Antibody substitutions against a Vibrionaceae pyridoxamine 5-phosphate oxidase

The target is pyridoxamine 5-phosphate oxidase from Vibrionaceae, possibly a single domain of it: MSQNLALLPPDEKQMIELDKQASYAVWQVKNGVAERGILLQQAQAQTEDSMREHFEHCVEKYSKIMGL

The starting antibody Fv has a heavy chain (HC) and a light chain (LC), each numbered sequentially: VH: EVQLVESGAEVKKPGASVKVSCKASGYTFTFGYIHWVRQAPGQRLEWMGWINPGFDRTKYSQKFQDRVTITRDTSASTAYMELSSLRSEDTAIYYCARAQIIYLFDSSGSIIFVTDYWGQGTLVTVSS VL: QSALTQPASVSGSPGQSITISCTGTSSNIGGSDDVSWFQQHPGKAPKLMLYDVSKRPSGVSSRFSGSKSGNTASLTISGLQAEDEADYYCSSSTSNGSYVFGGGTKLTVL

The predicted pose of the binder on its target:
């Protein structure tokens, strides 16, 4: 499937972008490309509580999947 | 701890409608998708549609799009599937299933569904 | 929305390996790695065995493995055991955002 981000409502697109951002960040930490601290930094960079909570949820999800 | 509990079995006449509920617990309801999948006796699994409860966004199978409506009530953490104009061949077990969407950086795929929790199934019998 | 093609049945003896194929098109199996496998025992809901072609959820035995080449995905079960006797379904997302299951394969352990 390719439900491209360009075809989604702006709010849903934003949540998917955060999901992808979390996936990349966890991948970087798992593979030694970045320090674990980027996970907290990126969560704290979210200005809305709902976006930060979603990002944190996604980090937890990807940490389980990738074995971090 | 994740659970999907579906409503009880139903017996319907041809031409009626049925609405099956799927109450989710053990996770934040708006962070996952809910698929609806049916299975007639002795038959294959058949995808009917999904809902993203956080945005009330749906996608329907072309086979069912004229008869199925998938909805949700976020305050009750419950998804619903309503199938109208029932026929005898709609006799089946109707499952809801939670899917998390993932984007794996080391994968060439687009959206990956991790469809990890299923309801117990709801038998709908359509007979005259 | 055509079903993915699976063999109707396969069989094997305890301790052996078997492979179940799942063939689709470039719009589903061939176009993405969103391929899952489900095990279903009689009277039970399906259970996720593999996702993303080859990834195992927590608690699924390493005897279950998966691969994909072109439009065909494969589930391999090694060290076959009696409890592996079940129906197996593949699934894939499609390029338009829909989802599709295979026709199912009955595995018999002799």
């Amino acid at each position: 499937m390719s439900q491209n981000l360009a075809l989604l409502p702006p709010d849903e697109k934003q949540m998917i972008e955060l999901d992808k951002q979390a996936s990349y960040a966890v991948w970087q930490v798992k593979n030694g490309v970045a320090e674990r601290g980027i996970l907290l930094q990126q969560a704290q960079a979210q200005t809305e509580d709902s976006m930060r909570e979603h990002f944190e949820h996604c980090v937890e999800k990807y940490s389980k999947i990738m074995g971090l | 701890e994740v659970q999907l509990v579906e409503s009880g079995a139903e017996v319907k006449k041809p031409g009626a409608s049925v609405k099956v509920s799927c109450k989710a617990s053990g996770y934040t309801f708006t962070f996952g998708y809910i698929h609806w999948v049916r299975q007639a006796p002795g038959q294959r699994l058949e995808w009917m549609g999904w809902i993203n409860p956080g945005f009330d966004r749906t996608k329907y199978s072309q086979k069912f799009q004229d008869r199925v409506t998938i909805t949700r009530d976020t305050s009750a953490s419950t998804a619903y599937m309503e199938l109208s104009s029932l026929r005898s061949e709609d006799t089946a077990i109707y499952y809801c299933a939670r899917a998390q969407i993932i984007y794996l950086f080391d994968s060439s795929g687009s959206i990956i569904f991790v469809t990890d929790y299923w309801g117990q199934g709801t038998l709908v019998t359509v007979s005259s | 929305q055509s079903a993915l093609t699976q063999p109707a049945s396969v069989s094997g003896s305890p301790g052996q390996s078997i492979t179940i194929s799942c063939t689709g098109t470039s719009s589903n199996i061939g176009g993405s790695d969103d391929v899952s496998w489900f095990q279903q025992h009689p009277g039970k809901a399906p259970k996720l065995m593999l996702y993303d072609v080859s990834k195992r959820p927590s608690g699924v035995s390493s005897r279950f493995s998966g691969s994909k080449s072109g439009n065909t995905a494969s589930l391999t079960i090694s060290g076959l055991q009696a409890e592996d006797e079940a129906d197996y379904y593949c699934s894939s997302s499609t390029s338009n955002g829909s989802y599709v299951f295979g026709g199912g394969t009955k595995l018999t352990v002799l």

All structures and binding outcomes here are computed predictions, and none comes from an experiment.

HC Gln100, in CDR-H3, rests against target Lys61. Does aspartate in place of Gln100 help or hurt? Neither: predicted binding is about the same. Aspartate forms a salt bridge with Lys61, and the HC Phe105 backbone gains a hydrogen bond to target Ser23, but the cost of desolvating the charges may cancel the benefit. The parent sequence, meaning the best design so far, stays as it is.

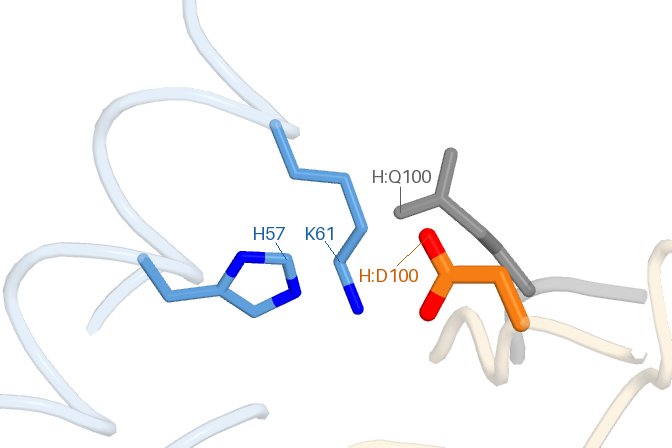
Aspartate (orange) in place of HC Gln100 (gray), with target His57 and Lys61 (blue). Throughout, dashed lines are the polar contacts of just the one model drawn; a bond that most other predictions lack is treated as absent in the text.

LC Tyr51, a framework residue, grazes target Ile65. Is histidine in place of Tyr51 a gain, a loss or a wash? A predicted loss, so tyrosine stays. The variant has no reliable modelled pose, which leaves the cause open.

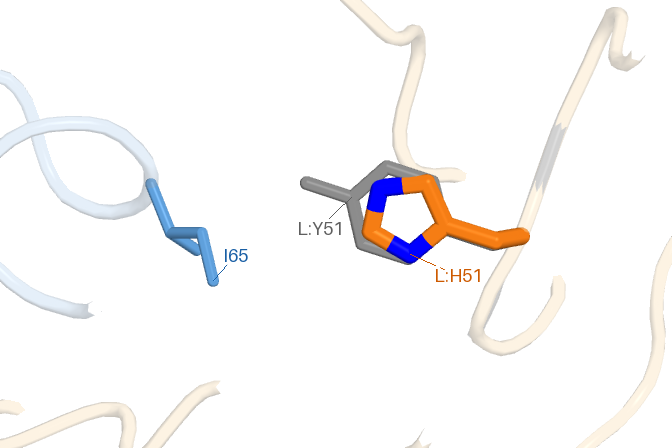
Histidine in place of LC Tyr51, overlaid on the parent pose beside target Ile65.

LC Gly97, in CDR-L3, lightly touches target Met1 and Gln3. Can asparagine go in place of Gly97 without costing binding? Yes, binding is expected to hold steady, though the substitution is not carried forward. Asparagine hydrogen-bonds to the backbone of target Asn4. HC Ile111 and Phe113 gain packing while HC Tyr103 loses some, so the changes may offset one another.

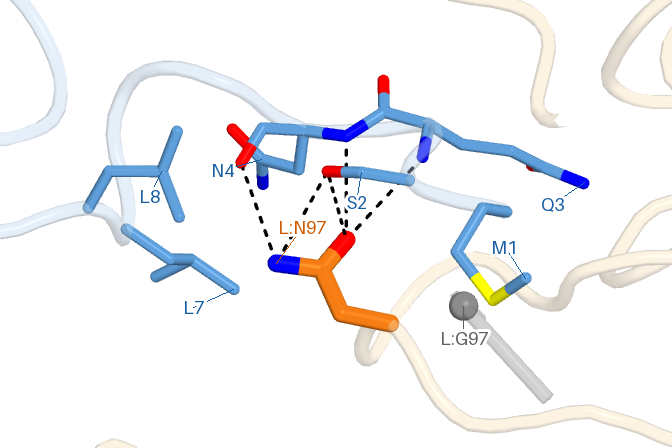
Asparagine in place of LC Gly97, with target Met1 through Asn4, Leu7 and Leu8.

HC Asp106, in CDR-H3, makes no consistent contact with the target. Is the variant with glutamate in place of Asp106 a stronger or weaker binder than the parent sequence? Stronger, by prediction, and it becomes the parent sequence. Glutamate hydrogen-bonds to target Trp27, probably because its extra methylene brings the carboxylate within reach. The gain comes despite a lost hydrogen bond between HC Tyr33 and target Glu12.

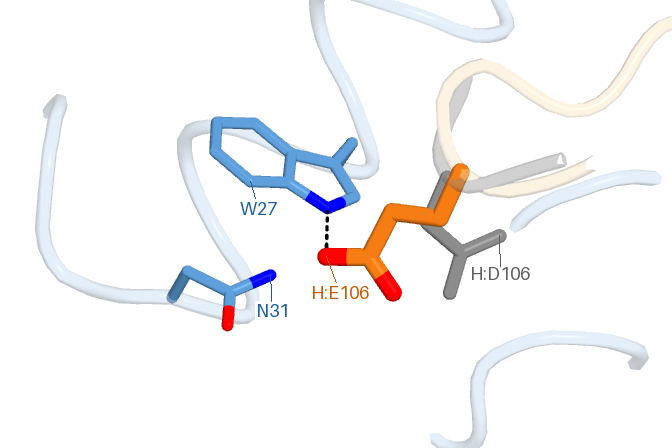
Glutamate in place of HC Asp106, with target Trp27 and Asn31.

LC Ser93, in CDR-L3, hydrogen-bonds to the backbone of target Met1. With lysine in place of Ser93, is binding increased, decreased or unchanged? Predicted binding is decreased, and serine stays. Lysine only brushes target Met1 and Ser2, and several HC contacts rearrange. A short hydroxyl side chain seems better placed to meet this backbone than a long, charged one.

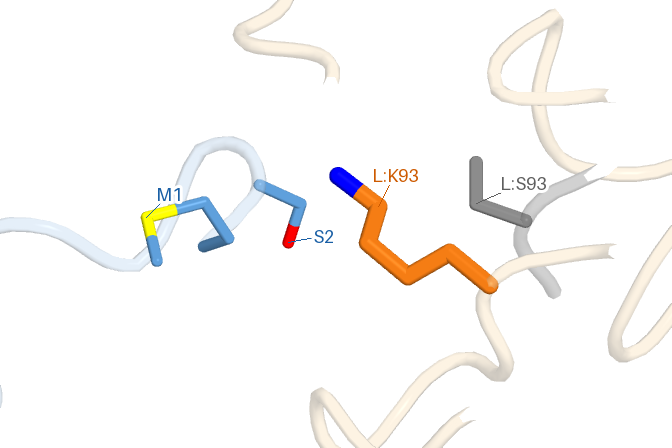
Lysine in place of LC Ser93, with target Met1 and Ser2.

HC Tyr103, in CDR-H3, lies against target Ile16, Asp19 and Lys20, while its backbone hydrogen-bonds to target Ser23 and Tyr62. Would isoleucine in place of Tyr103 be worth keeping? Yes, computed binding improves, and it joins the parent sequence. Isoleucine keeps the backbone bonds and the Lys20 contact but gives up the other packing. The contacts alone do not explain the gain; a compact aliphatic group may fit against the helix with less strain.

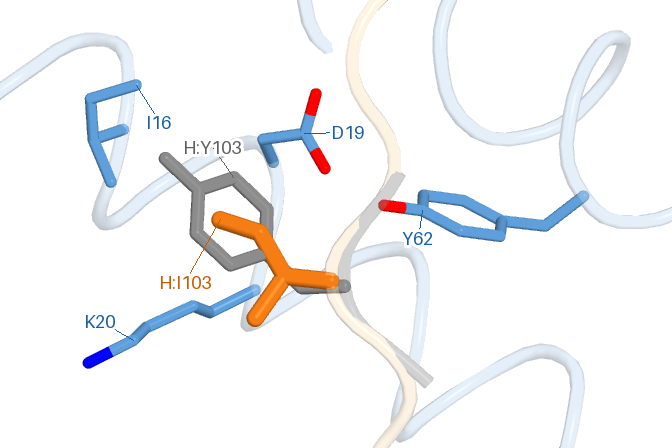
Isoleucine in place of HC Tyr103, with target Ile16, Asp19, Lys20 and Tyr62.

LC Asp34, in CDR-L1, just reaches target Met1. Does glycine in place of Asp34 help or hurt? It hurts predicted binding and is dropped. Glycine makes no lasting target contact, and HC Leu104 parts from target Tyr62, although HC Ile103 gains target Ile16. Aspartate may offer the target's amino terminus a polar partner, or glycine may loosen the loop.

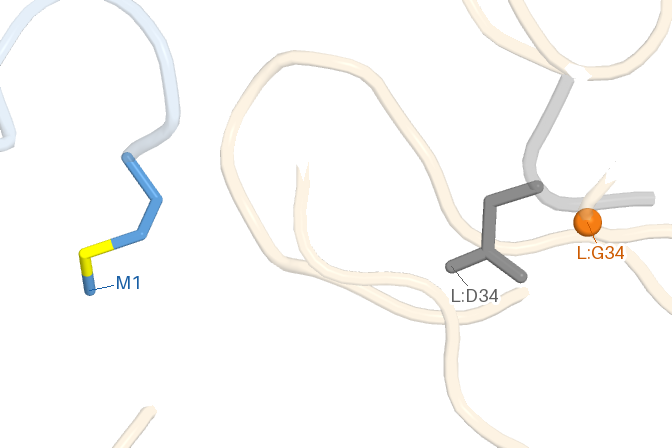
Glycine in place of LC Asp34, with target Met1.

HC Phe55, in CDR-H2, covers target Asp11, Glu12 and Met15. Is arginine in place of Phe55 a gain, a loss or a wash? A large predicted loss, so phenylalanine stays. No dependable pose emerges for the variant. Despite the nearby acids, this patch probably favors a flat nonpolar ring over a flexible positive side chain.

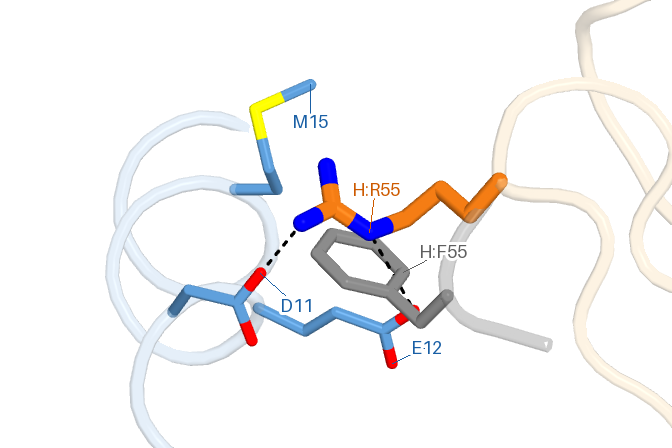
Arginine in place of HC Phe55, with target Asp11, Glu12 and Met15.

HC Ile101, in CDR-H3, hydrogen-bonds through its backbone to target Lys61, and LC Gly97 now skims target Met1 and Ser2. Can alanine in place of Ile101 and leucine in place of Gly97 be introduced without costing binding? No, predicted binding drops sharply, and neither is kept. The variant cannot be placed on the target with confidence. Lost bulk in one loop or crowding in the other could be responsible, and this trial cannot separate them.

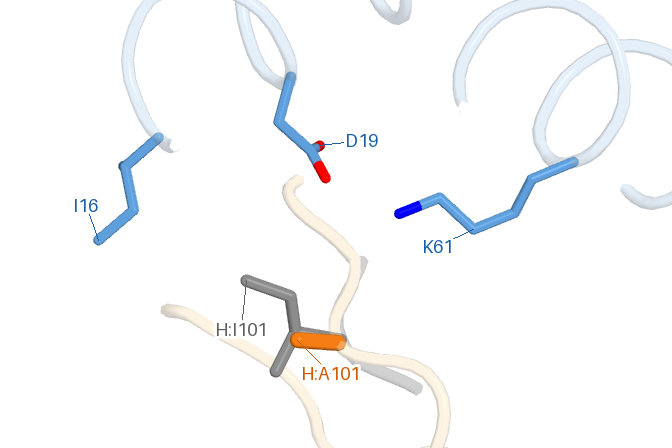
Alanine in place of HC Ile101, with target Ile16, Asp19 and Lys61.

HC Phe31, in CDR-H1, sits against target Glu53, His54 and His57. Does histidine in place of Phe31 make a stronger or weaker binder? A stronger one, as modelled, and it becomes the parent sequence. Histidine still lies against His57 and now hydrogen-bonds to it, while HC Glu106 gains packing against target Trp27. A small polar ring plausibly suits this polar stretch of helix.

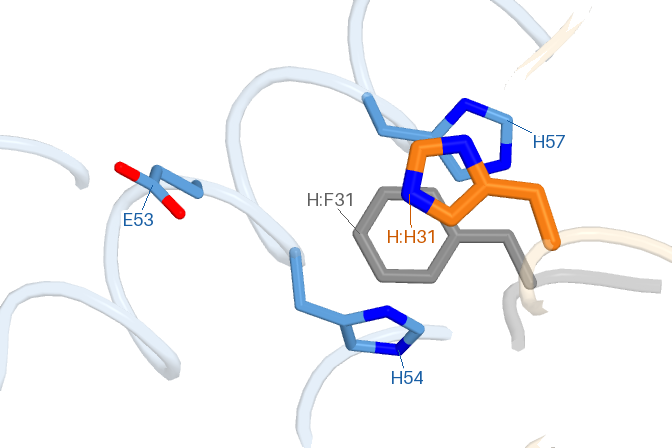
Histidine in place of HC Phe31, with target Glu53, His54 and His57.

HC Arg57, in CDR-H2, forms a salt bridge with target Glu12, and HC Ile103 contacts target Lys20, Ser23 and Tyr62. With glycine in place of Arg57 and phenylalanine in place of Ile103, is binding increased, decreased or unchanged? Greatly decreased in the prediction, so the parent sequence stands. Phenylalanine keeps isoleucine's contacts, but the salt bridge disappears, as does some packing on target Met1 and Lys61. The missing bridge is a likely contributor, though neither substitution is tested alone.

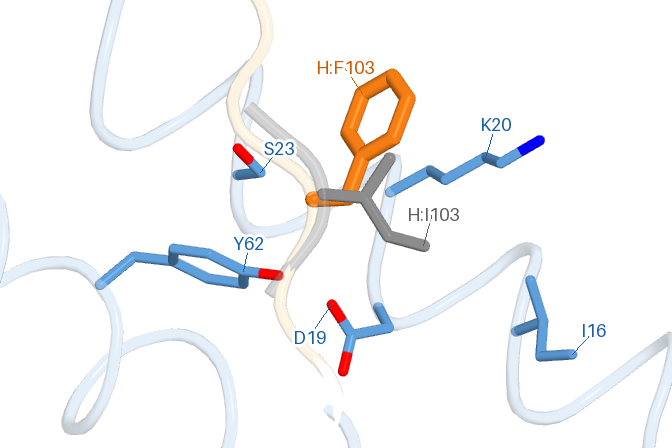
Phenylalanine in place of HC Ile103, with target Ile16, Asp19, Lys20, Ser23 and Tyr62.

HC His31 hydrogen-bonds to target His57, and HC Phe105, in CDR-H3, leans on target Tyr24. Would tyrosine in place of His31 together with valine in place of Phe105 be worth keeping? No, computed binding declines. The pose shifts, with tyrosine meeting target Met15, Ile16 and His54 and hydrogen-bonding to Asp19, while valine touches target Tyr24 and Trp27. HC Asn52 loses its bond to target Glu12, and HC Phe55 leaves Met15. The new contacts apparently fail to repay these losses, and either substitution could be the cause.

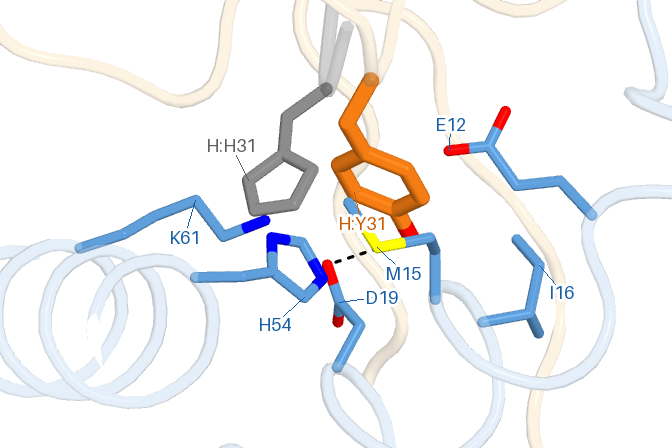
Tyrosine in place of HC His31, with the parent overlaid on the variant's pose near target Met15, Ile16, Asp19 and His54.

HC Phe113, in CDR-H3, presses against target Met1. Does tyrosine in place of Phe113 help or hurt? It hurts predicted binding badly and is discarded. The ring still meets Met1, but HC Ile102 loses its packing on target Lys61, as does HC Glu106 on target Trp27. The local contacts do not explain so large a drop; the added hydroxyl may be hard to accommodate and disturb the loop.

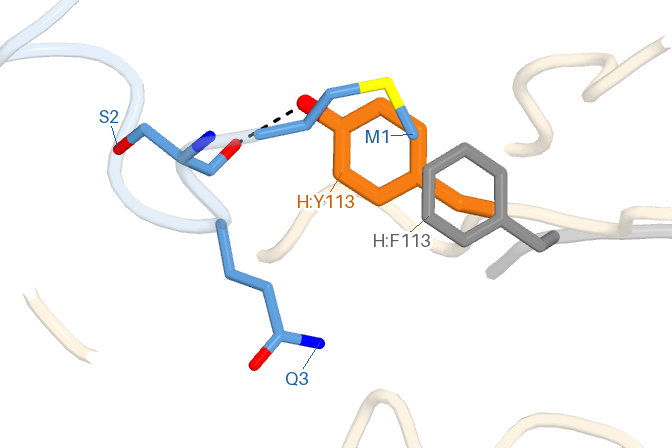
Tyrosine in place of HC Phe113, with target Met1, Ser2 and Gln3.

HC Gly54, in CDR-H2, has no stable target contact, while HC Phe113 rests on target Met1. Is arginine in place of Gly54, with leucine in place of Phe113, a gain, a loss or a wash? A large predicted gain, and both enter the parent sequence. Arginine lies against target Met15, and leucine only grazes Met1. HC Arg57, Ile101 and Ile111 pick up target Pro9, Ile16 and Leu5, respectively, while HC Gln100 leaves target Lys61. Arginine may add useful surface and leucine may let CDR-H3 settle, but the credit belongs to the pair.

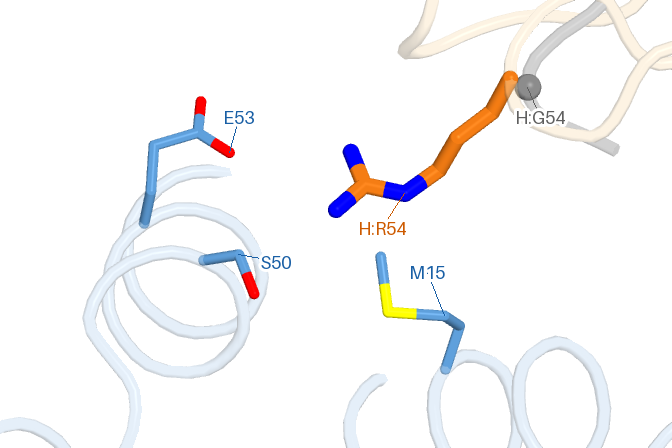
Arginine in place of HC Gly54, with target Met15, Ser50 and Glu53.

HC Ile101 and Ile103 lie against target Ile16 and Lys20, respectively, and both make backbone hydrogen bonds to the target. Can glycine go in place of both without costing binding? No, binding is expected to fall steeply, and the isoleucines stay. The backbone bonds survive, and position 103 adds one to target Asp19, but the side-chain packing vanishes. HC Ile102 and Leu104 also lose target Ile65 and Tyr62. The loop probably needs nonpolar bulk and stiffness as well as hydrogen bonds.

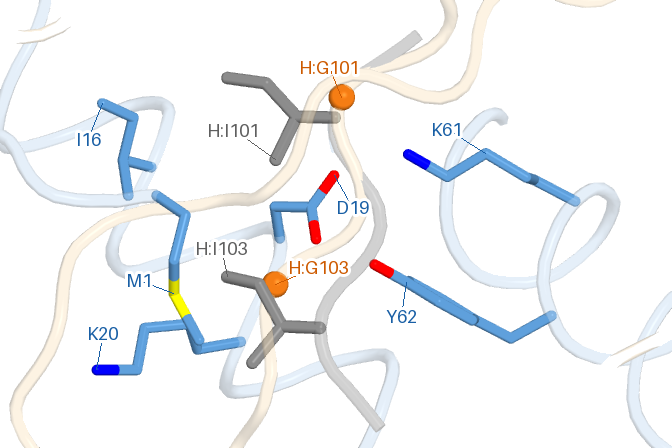
Glycines in place of HC Ile101 and Ile103, with target Met1, Ile16, Asp19, Lys20, Lys61 and Tyr62.

The best design overall carries HC His31, Arg54, Ile103, Glu106 and Leu113, has a confidently modelled interface, and is predicted to bind far better than the start: VH: EVQLVESGAEVKKPGASVKVSCKASGYTFTHGYIHWVRQAPGQRLEWMGWINPRFDRTKYSQKFQDRVTITRDTSASTAYMELSSLRSEDTAIYYCARAQIIILFESSGSIILVTDYWGQGTLVTVSS VL: QSALTQPASVSGSPGQSITISCTGTSSNIGGSDDVSWFQQHPGKAPKLMLYDVSKRPSGVSSRFSGSKSGNTASLTISGLQAEDEADYYCSSSTSNGSYVFGGGTKLTVL

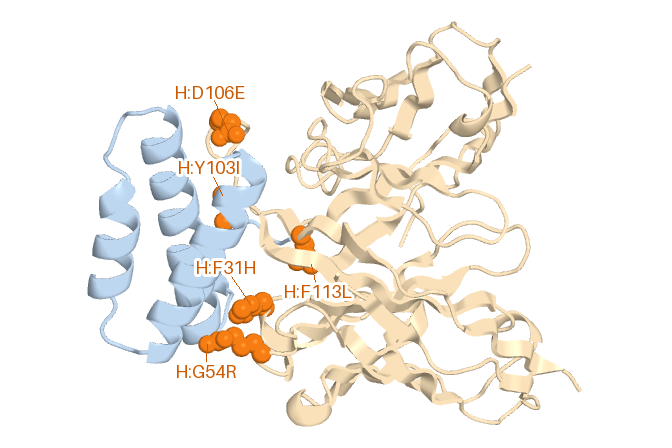
The final complex, with the target pale blue, the binder pale orange and the side chains that differ from the start as orange spheres.

The predictions favor a largely nonpolar CDR-H3 laid across the target's helices. HC Ile101 through Phe105 cover target Ile16, Lys20, Tyr24, Tyr62 and Ile65, with backbone hydrogen bonds to target Ser23, Lys61 and Tyr62. Isoleucine is preferred to tyrosine at HC 103, and glutamate at HC 106 has the length to reach target Trp27. In CDR-H1, histidine at HC 31 supplies a polar ring for target Glu53 and His57.

In CDR-H2, the predictions favor HC Asn52 and Arg57 as polar partners for target Glu12, with the ring of HC Phe55 over target Met15. HC Arg54 and Leu113 are supported as a pair. The target's amino-terminal segment is held by nonpolar HC Ile111 and by hydrogen bonds from LC Asp34, Ser93 and Tyr99.

The predictions argue against arginine at HC 55, tyrosine at HC 113, histidine at LC 51, lysine at LC 93 and glycine at LC 34. They also disfavor the combinations that strip side chains from HC 57, 101 or 103. An added salt bridge or hydrogen bond does not by itself ensure better predicted binding, so each should be weighed against what changes across the rest of the interface.